Substitutions in a nanobody directed at a bacterial CopG family transcriptional regulator

The nanobody covers a largely helical surface of its target, a bacterial CopG family transcriptional regulator, where aromatic and aliphatic side chains lie among glutamines, serines and glutamates. All structures and binding outcomes here are computed, and none has been tested by experiment.

Target sequence: MGERKFKQSDYMSLQLMEIESFRMALSHQSEENVSFQDAVVLWIAQGYADEFRTQYMKNKGEAEPATA

Starting nanobody sequence: QVQLQESGGGLVQAGGSLRLSCAASGRTSSIDLMGWYRQAPGKERELVATILRRDYTIYADSVRGRFTIARDNAKNTVYLQMNSLNPEDTAVYYCNAVRLLRGLRGSENYWGQGTQVTVSS

Co-folded model of the target and the binder:
């Protein structure tokens, strides 16, 4: 609460971090520098984008309190 | 927590073929990539081929067109079909599996014991 002054899309920020981790793993495995754009394409094609959305929506639903 | 068992190595004449197999066991449901590396005496280990969970493949230039990687998900097994072998393909071939970790924690790598491939001229 105290340090966050503006509404931010945590969905986008968190997913970009996961995609960057994926990009780094691919680059290590291929011994080539995989671009972020190529990593995004593979992230979607491999189904990780759908899995991320599902898990995010589950976590968001679990974090909301019941109404009083 | 993933164990990999290679098989199919051996001695073959130049121009011949071999098929390597790598069977994965243990906690295999979260493996994201599988592949083959090789190491010849006195050289560094190098990528041969890798395959992602939806069959996207990457090959080293030196093997492209001669080697084919494939996966049988029902058996948790990855194959490397090696055709048109030449003496420069002689090496110990290692199976590798990678599990990607969430939250920028990197990855876990698992390796087999290796299988010798020797190509005589």
């Amino acid at each position: 609460m105290g340090e966050r002054k503006f509404k931010q899309s945590d969905y986008m920020s968190l997913q970009l971090m996961e995609i960057e981790s994926f990009r780094m793993a691919l680059s290590h495995q291929s011994e080539e520098n995989v671009s972020f754009q190529d990593a995004v394409v593979l992230w979607i094609a491999q189904g990780y984008a759908d899995e991320f959305r599902t898990q995010y929506m589950k976590n968001k639903g679990e974090a909301e309190p019941a109404t009083a | 927590q993933v164990q990999l068992q290679e098989s199919g190595g051996g001695l073959v004449q130049a121009g011949g073929s071999l098929r390597l197999s790598c069977a994965a066991s243990g906690r295999t449901s979260s493996i994201d990539l599988m592949g083959w590396y090789r190491q010849a005496p006195g050289k560094e280990r190098e990528l041969v081929a890798t395959i992602l969970r939806r069959d996207y493949t990457i090959y080293a230039d030196s093997v492209r067109g001669r080697f084919t990687i494939a996966r049988d998900n029902a058996k948790n097994t990855v194959y490397l079909q090696m055709n048109s072998l030449n003496p420069e393909d002689t090496a110990v071939y290692y199976c590798n599996a990678v599990r990607l970790l969430r939250g920028l924690r990197g990855s876990e790598n698992y390796w087999g014991q290796g299988t010798q491939v020797t190509v005589s001229s």

Residues are numbered sequentially along each chain, not by an antibody scheme. Every substitution is in the nanobody, and each trial modifies and is compared with the reference, the best design up to that point.

Trial 1 combines p.Tyr56Phe in CDR2 with p.Leu104Phe in CDR3. Tyr56 rests against target Leu42, and Leu104 against target Met17 and Ser21. The variant is predicted to bind less strongly than the reference. It cannot be placed reliably on the target, so the lost hydroxyl at 56 and the added bulk at 104 both remain possible causes.

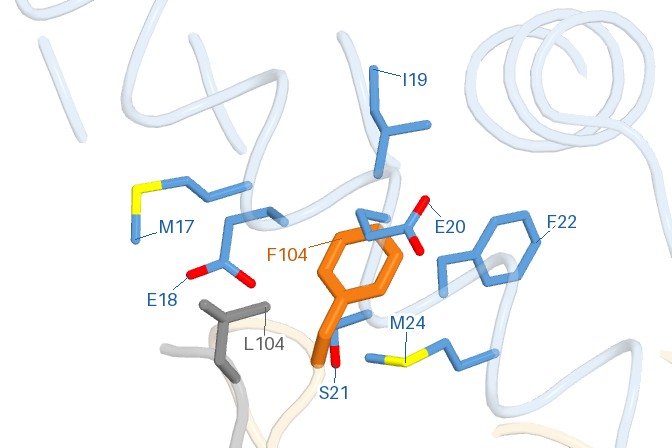
The p.Leu104Phe site near target Met17 and Ser21, overlaid on the reference pose, with the old side chain gray, the new one orange and target residues blue. Here and below, any dashes link polar atoms that lie close in one sampled model; only those that persist from model to model count as bonds in the text.

Trial 2 introduces p.Arg53Glu in CDR2 and p.Asn109Lys in CDR3. Arg53 hydrogen-bonds with target Gln46, lies against Tyr48 and forms a salt bridge with Glu51, while Asn109 hydrogen-bonds to target Gln29. Modelled binding moves downward, and again no dependable pose emerges. Repulsion between the new glutamate and target Glu51 is plausible, although the two changes are not separated.

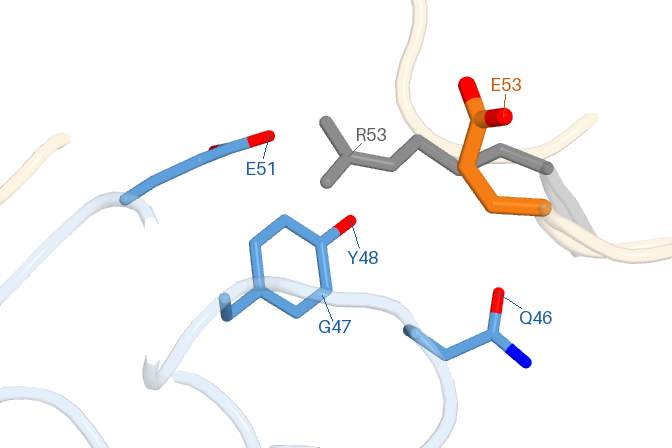
The p.Arg53Glu site near target Gln46, Tyr48 and Glu51, overlaid on the reference pose.

Trial 3 makes two CDR3 substitutions, p.Gly103Ala and p.Arg105Gly. The Gly103 backbone hydrogen-bonds to target Glu18, and Arg105 has no lasting partner. Predicted affinity goes up sharply, and the variant becomes the reference. Ala103 keeps the backbone bond, while Gly105 only grazes target Ser21. Nanobody Gly106 gains a backbone bond to Ser21, and Leu52 and Leu100 reach target Phe22 and Tyr48, respectively. Contacts from Ile58 to target Ser30 and from Leu104 to target Met17 disappear. Relocating the flexible glycine may let the loop settle better, but neither substitution can be credited alone.

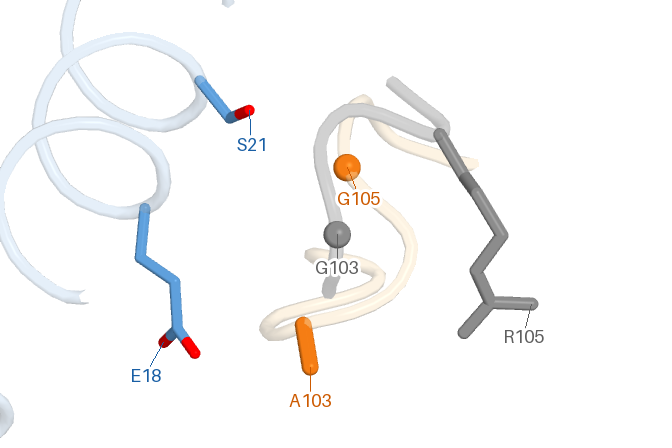
The p.Gly103Ala and p.Arg105Gly sites with target Glu18 and Ser21.

Trial 4 tests p.Ser107Phe in CDR3, where the serine just brushes target Ala25. With this substitution, computed binding improves, and it is carried forward. The pose shifts, and the new ring lies across target Met24, Ala25 and His28. It probably buries a mostly nonpolar patch of helix that serine is too small to cover.

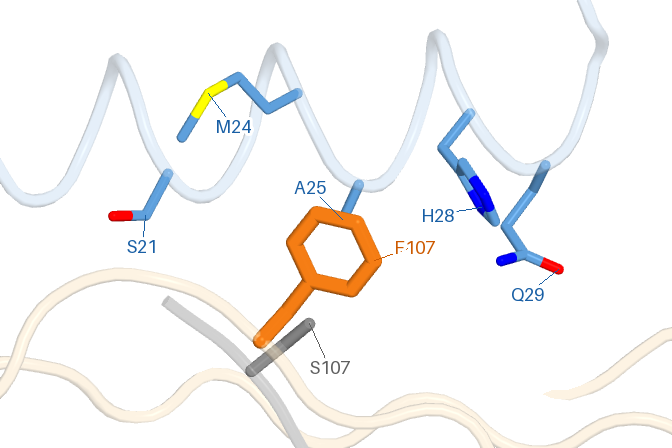
The p.Ser107Phe site with target Met24, Ala25 and His28.

Trial 5 pairs p.Arg53Lys with p.Arg102Ile in CDR3. Arg53 engages target Gln46, Tyr48 and Glu51, and Arg102 forms salt bridges with target Glu18 and Glu51. This sequence is predicted to bind more loosely. In a shifted pose, Lys53 retains Tyr48 and Glu51 but loses the Gln46 bonds. Ile102 meets target Trp43, Tyr48, Glu51 and Phe52, and nanobody residues 103 and 104 add contacts. These gains apparently fail to repay the lost polar interactions.

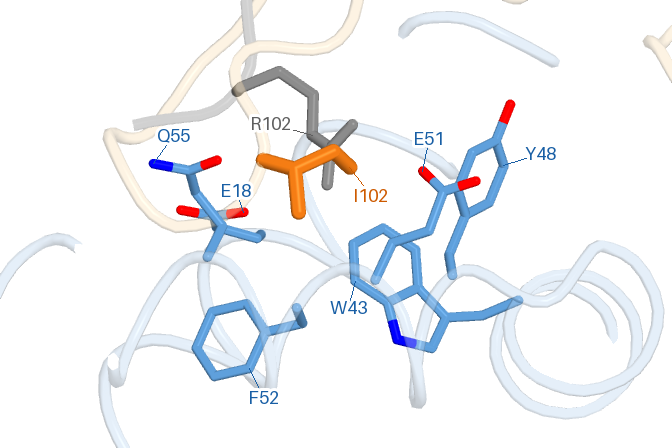
The p.Arg102Ile site with target Glu18, Trp43, Tyr48, Glu51 and Phe52.

Trial 6 combines p.Phe107Met and p.Asn109Lys. Phe107 covers target Met24, Ala25 and His28, and Asn109 now only skims His28. The variant is expected to bind far less strongly than the reference. The pose shifts, and Met107 keeps Met24 and Ala25 but gives up His28, to which Lys109 hydrogen-bonds. Nanobody Leu47 and Thr50 also gain contacts with target Gln29. Losing the broad, rigid ring may be the cost, though that change is not isolated.

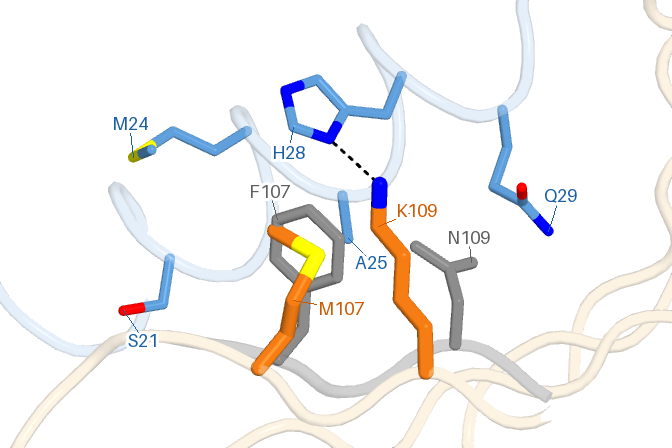
The p.Phe107Met and p.Asn109Lys sites with target Met24, Ala25, His28 and Gln29.

Trial 7 tests p.Asn96Asp at the base of CDR3, where the asparagine hydrogen-bonds to target Gln29. Modelled binding moves neither up nor down appreciably, and the reference stays. Despite a shifted pose, the similarly shaped aspartate keeps the bond, and its charge seems to matter little.

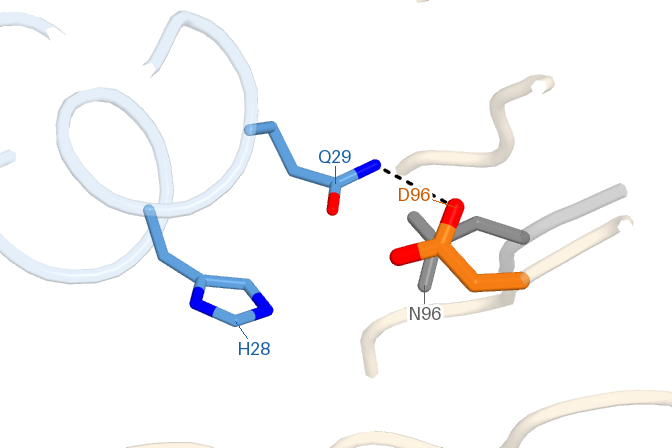
The p.Asn96Asp site with target His28 and Gln29.

Trial 8 applies p.Phe107Lys to the ring covering target Met24, Ala25 and His28. Predicted affinity goes down steeply. No credible pose is obtained, but a flexible, charged side chain is presumably a poor cover for this largely nonpolar patch.

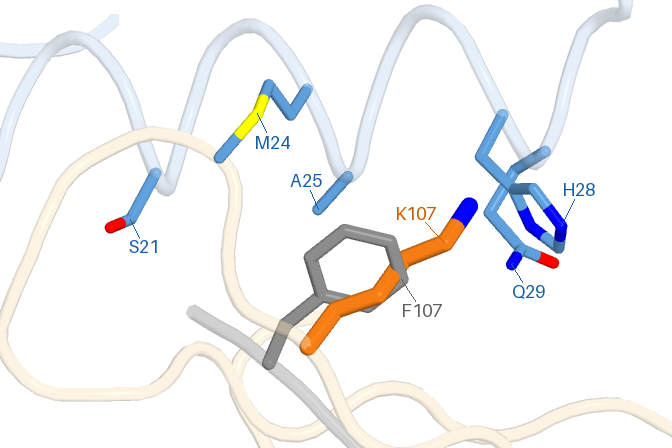
The p.Phe107Lys site near target Met24, Ala25 and His28, overlaid on the reference pose.

Trial 9 joins p.Asn96Gly, at the residue bonded to target Gln29, with p.Phe107Trp, at the ring over target Met24, Ala25 and His28. Computed binding holds about steady, and neither is retained. The pose shifts and Gly96 makes no persistent contact, while Trp107 covers the same three residues. Unless the effects cancel, the bond from 96 is dispensable and either aromatic ring serves at 107.

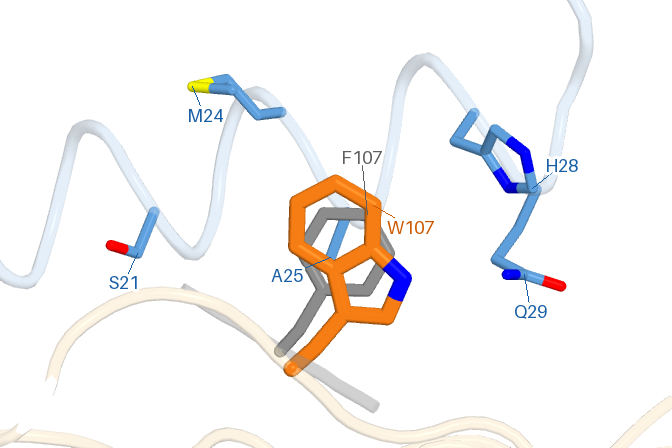
The p.Phe107Trp site with target Met24, Ala25 and His28.

Trial 10 introduces p.Leu52Ile in CDR2 and p.Asn96Ser. Leu52 touches target Phe22 and Gln46, and Asn96 bonds to target Gln29. This sequence is predicted to bind about as tightly as the reference, which is kept. Ile52 holds Phe22 and trades Gln46 for target Leu26, while Ser96 loses the Gln29 bond. Another branched aliphatic residue appears acceptable at 52, and position 96 again looks tolerant.

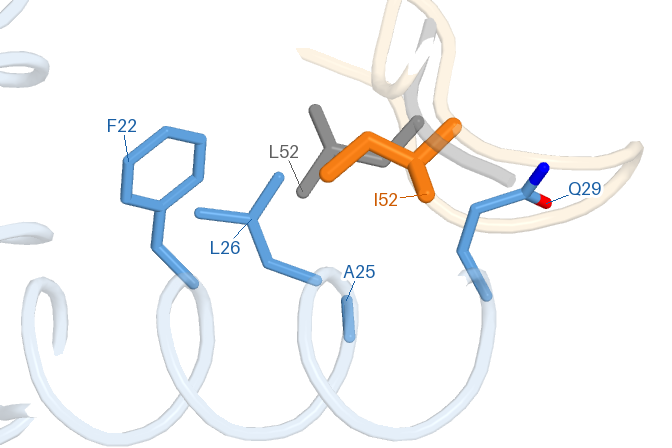
The p.Leu52Ile site with target Phe22 and Leu26, the reference nanobody overlaid on the new pose.

Trial 11 tests p.Arg102Ile alone, replacing the arginine that bridges target Glu18 and Glu51. The variant is expected to bind much less strongly. Ile102 again meets target Trp43, Tyr48, Glu51 and Phe52, and the shifted pose brings nanobody Asp61 close to the like-charged target Glu32. The salt bridges seem worth more than the nonpolar contact replacing them. This substitution could account for the decline in trial 5, so Lys53 is not shown to be harmful.

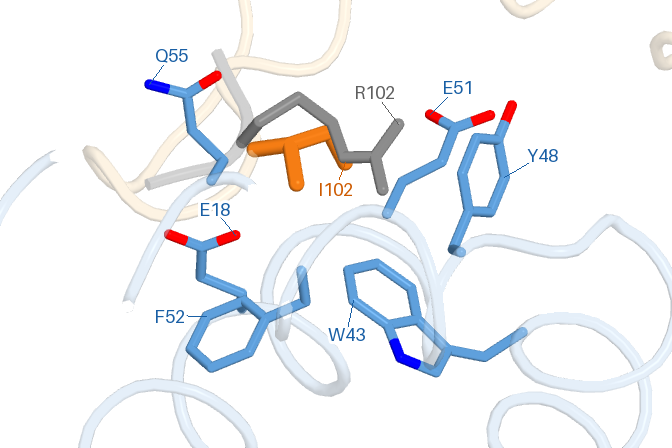
The p.Arg102Ile site with target Glu18, Tyr48, Glu51 and Phe52, the reference nanobody overlaid on the new pose.

Trial 12 combines p.Ser29Phe in CDR1 with p.Asn109Lys. Ser29 has no regular contact with the target, and Asn109 lightly touches target His28. Modelled binding moves upward, and both substitutions enter the reference. Phe29 remains out of contact, whereas Lys109 lies against His28 and hydrogen-bonds to both it and target Gln29. The longer reach of lysine is a likely explanation, suggesting that its partner substitutions drive the losses in trials 2 and 6. An indirect contribution from Phe29 cannot be excluded.

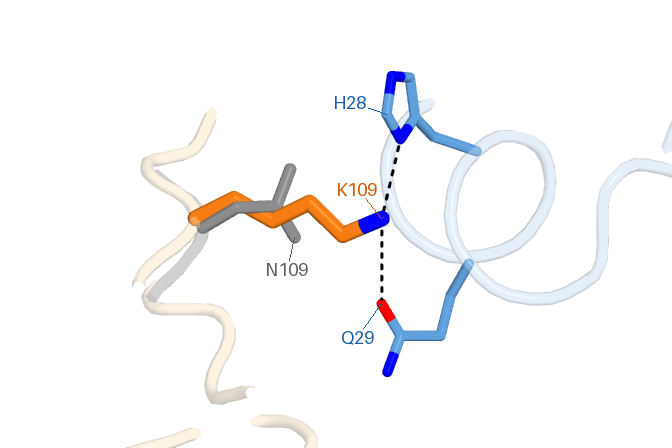
The p.Asn109Lys site with target His28 and Gln29.

Trial 13 makes p.Leu52Met and, in CDR3, p.Leu100Met. In this reference, Leu52 touches target Phe22, Leu26 and Gln46, and Leu100 touches target Phe22 and Tyr48. Predicted affinity goes down markedly. Met52 adds target Leu42 and nanobody Leu33 reaches target Leu26, but Met100 loses Tyr48 and the Ala103 bond to target Glu18 disappears. Flexible methionine may seat the loops less firmly than leucine at one or both positions.

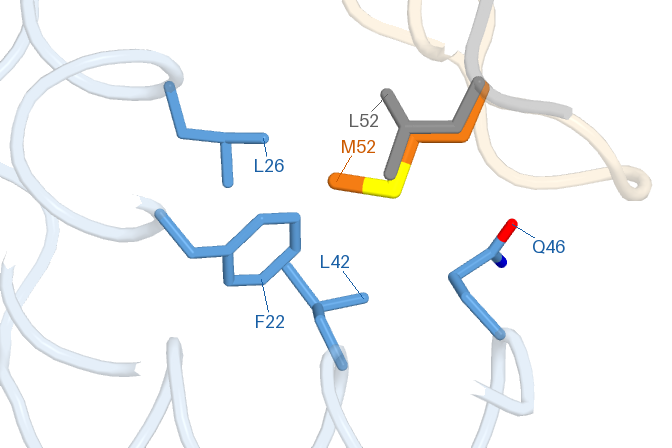
The p.Leu52Met site with target Phe22, Leu26, Leu42 and Gln46.

Trial 14 tests p.Arg99Ile at a CDR3 residue with no sustained target contact. Computed binding is essentially unchanged, and the reference stands. Ile99 also stays clear of the target, which probably explains the indifference. Nanobody Tyr37 and Thr50 merely rearrange their hydrogen bonds around target His28 and Gln29.

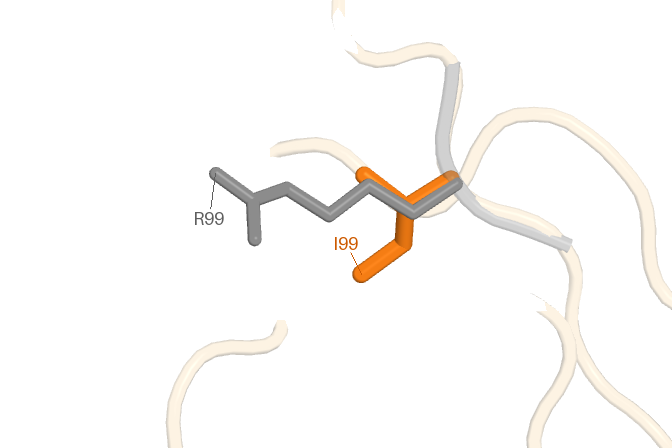
The p.Arg99Ile site, with no target residue near enough to draw.

Trial 15 pairs p.Asp32Glu in CDR1 with p.Gly106Thr in CDR3. Asp32 leans on and hydrogen-bonds to target Tyr48, and the Gly106 backbone bonds to target Ser21. This sequence is predicted to bind far more loosely. Glu32 preserves both Tyr48 interactions, but Thr106 only grazes target Ser21 and Met24. The backbone bonds from nanobody residues 103 and 106 both vanish, although Leu33 gains target Leu26. Threonine may disturb a loop shape that glycine permits, but Glu32 could share the cost.

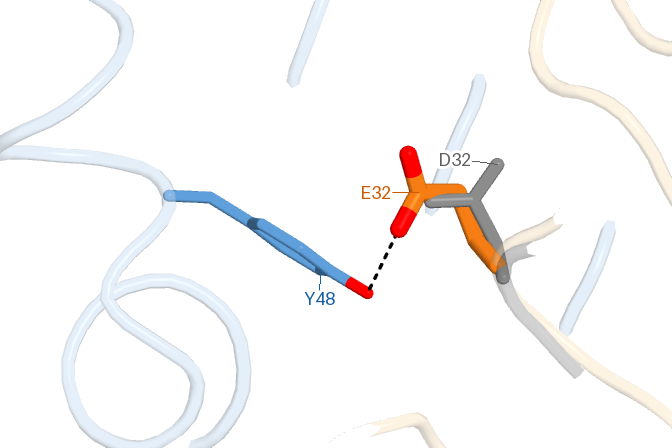
The p.Asp32Glu site with target Tyr48.

Trial 16 combines p.Thr50Pro in CDR2 with p.Leu100Thr. Thr50 rests against and hydrogen-bonds to target Gln29, and Leu100 contacts target Phe22 and Tyr48. The variant is expected to bind far less strongly, and no trustworthy pose is found. Proline lacks the hydroxyl and may distort the strand, while threonine is short and polar for a site beside two aromatic rings. Either could be responsible.

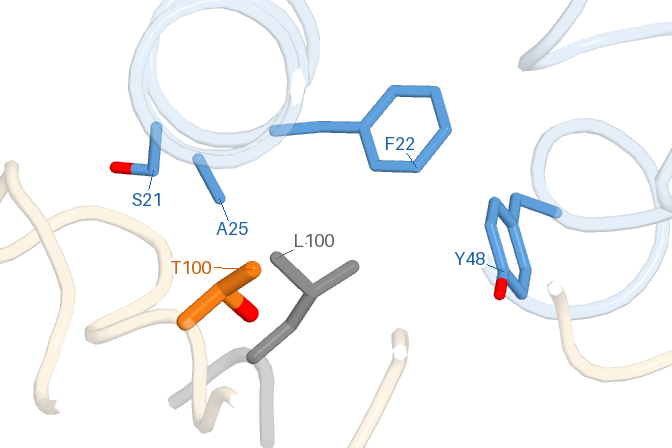
The p.Leu100Thr site near target Phe22 and Tyr48, overlaid on the reference pose.

The best design overall is that of trial 12, carrying p.Ser29Phe, p.Gly103Ala, p.Arg105Gly, p.Ser107Phe and p.Asn109Lys. It has a confidently modelled interface and is predicted to bind far better than the starting nanobody.

Final nanobody sequence: QVQLQESGGGLVQAGGSLRLSCAASGRTFSIDLMGWYRQAPGKERELVATILRRDYTIYADSVRGRFTIARDNAKNTVYLQMNSLNPEDTAVYYCNAVRLLRALGGFEKYWGQGTQVTVSS

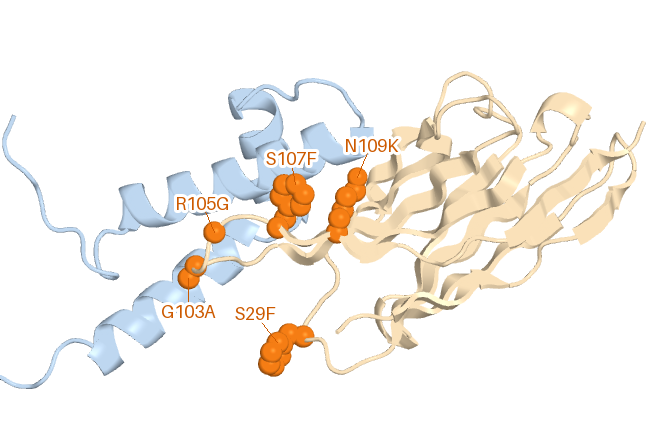
The whole final complex, with the target pale blue, the nanobody pale orange and side chains that differ from the start as orange spheres.

For this target, the predictions most clearly favor an aromatic ring at nanobody position 107, over target Met24, Ala25 and His28, and an arginine at 102, between target Glu18 and Glu51. Evidence from paired substitutions also supports branched aliphatic residues at 52 and 100 around target Phe22, a positive charge at 53 near target Glu51, and lysine at 109 reaching target His28 and Gln29. Small residues at 103, 105 and 106 accompany the backbone bonds to target Glu18 and Ser21. Nanobody Tyr37 and Thr50 hold target Gln29, Arg54 holds target Ala45 and Gln46, and Asp32 holds target Tyr48, though none is varied alone. Positions 96 and 99 appear tolerant.

The predictions argue against lysine at 107 and against trading the salt bridges at 102 for nonpolar contact. With less certainty, they disfavor glutamate at 53, proline at 50, threonine at 100 or 106, and methionine at 52, 100 or 107.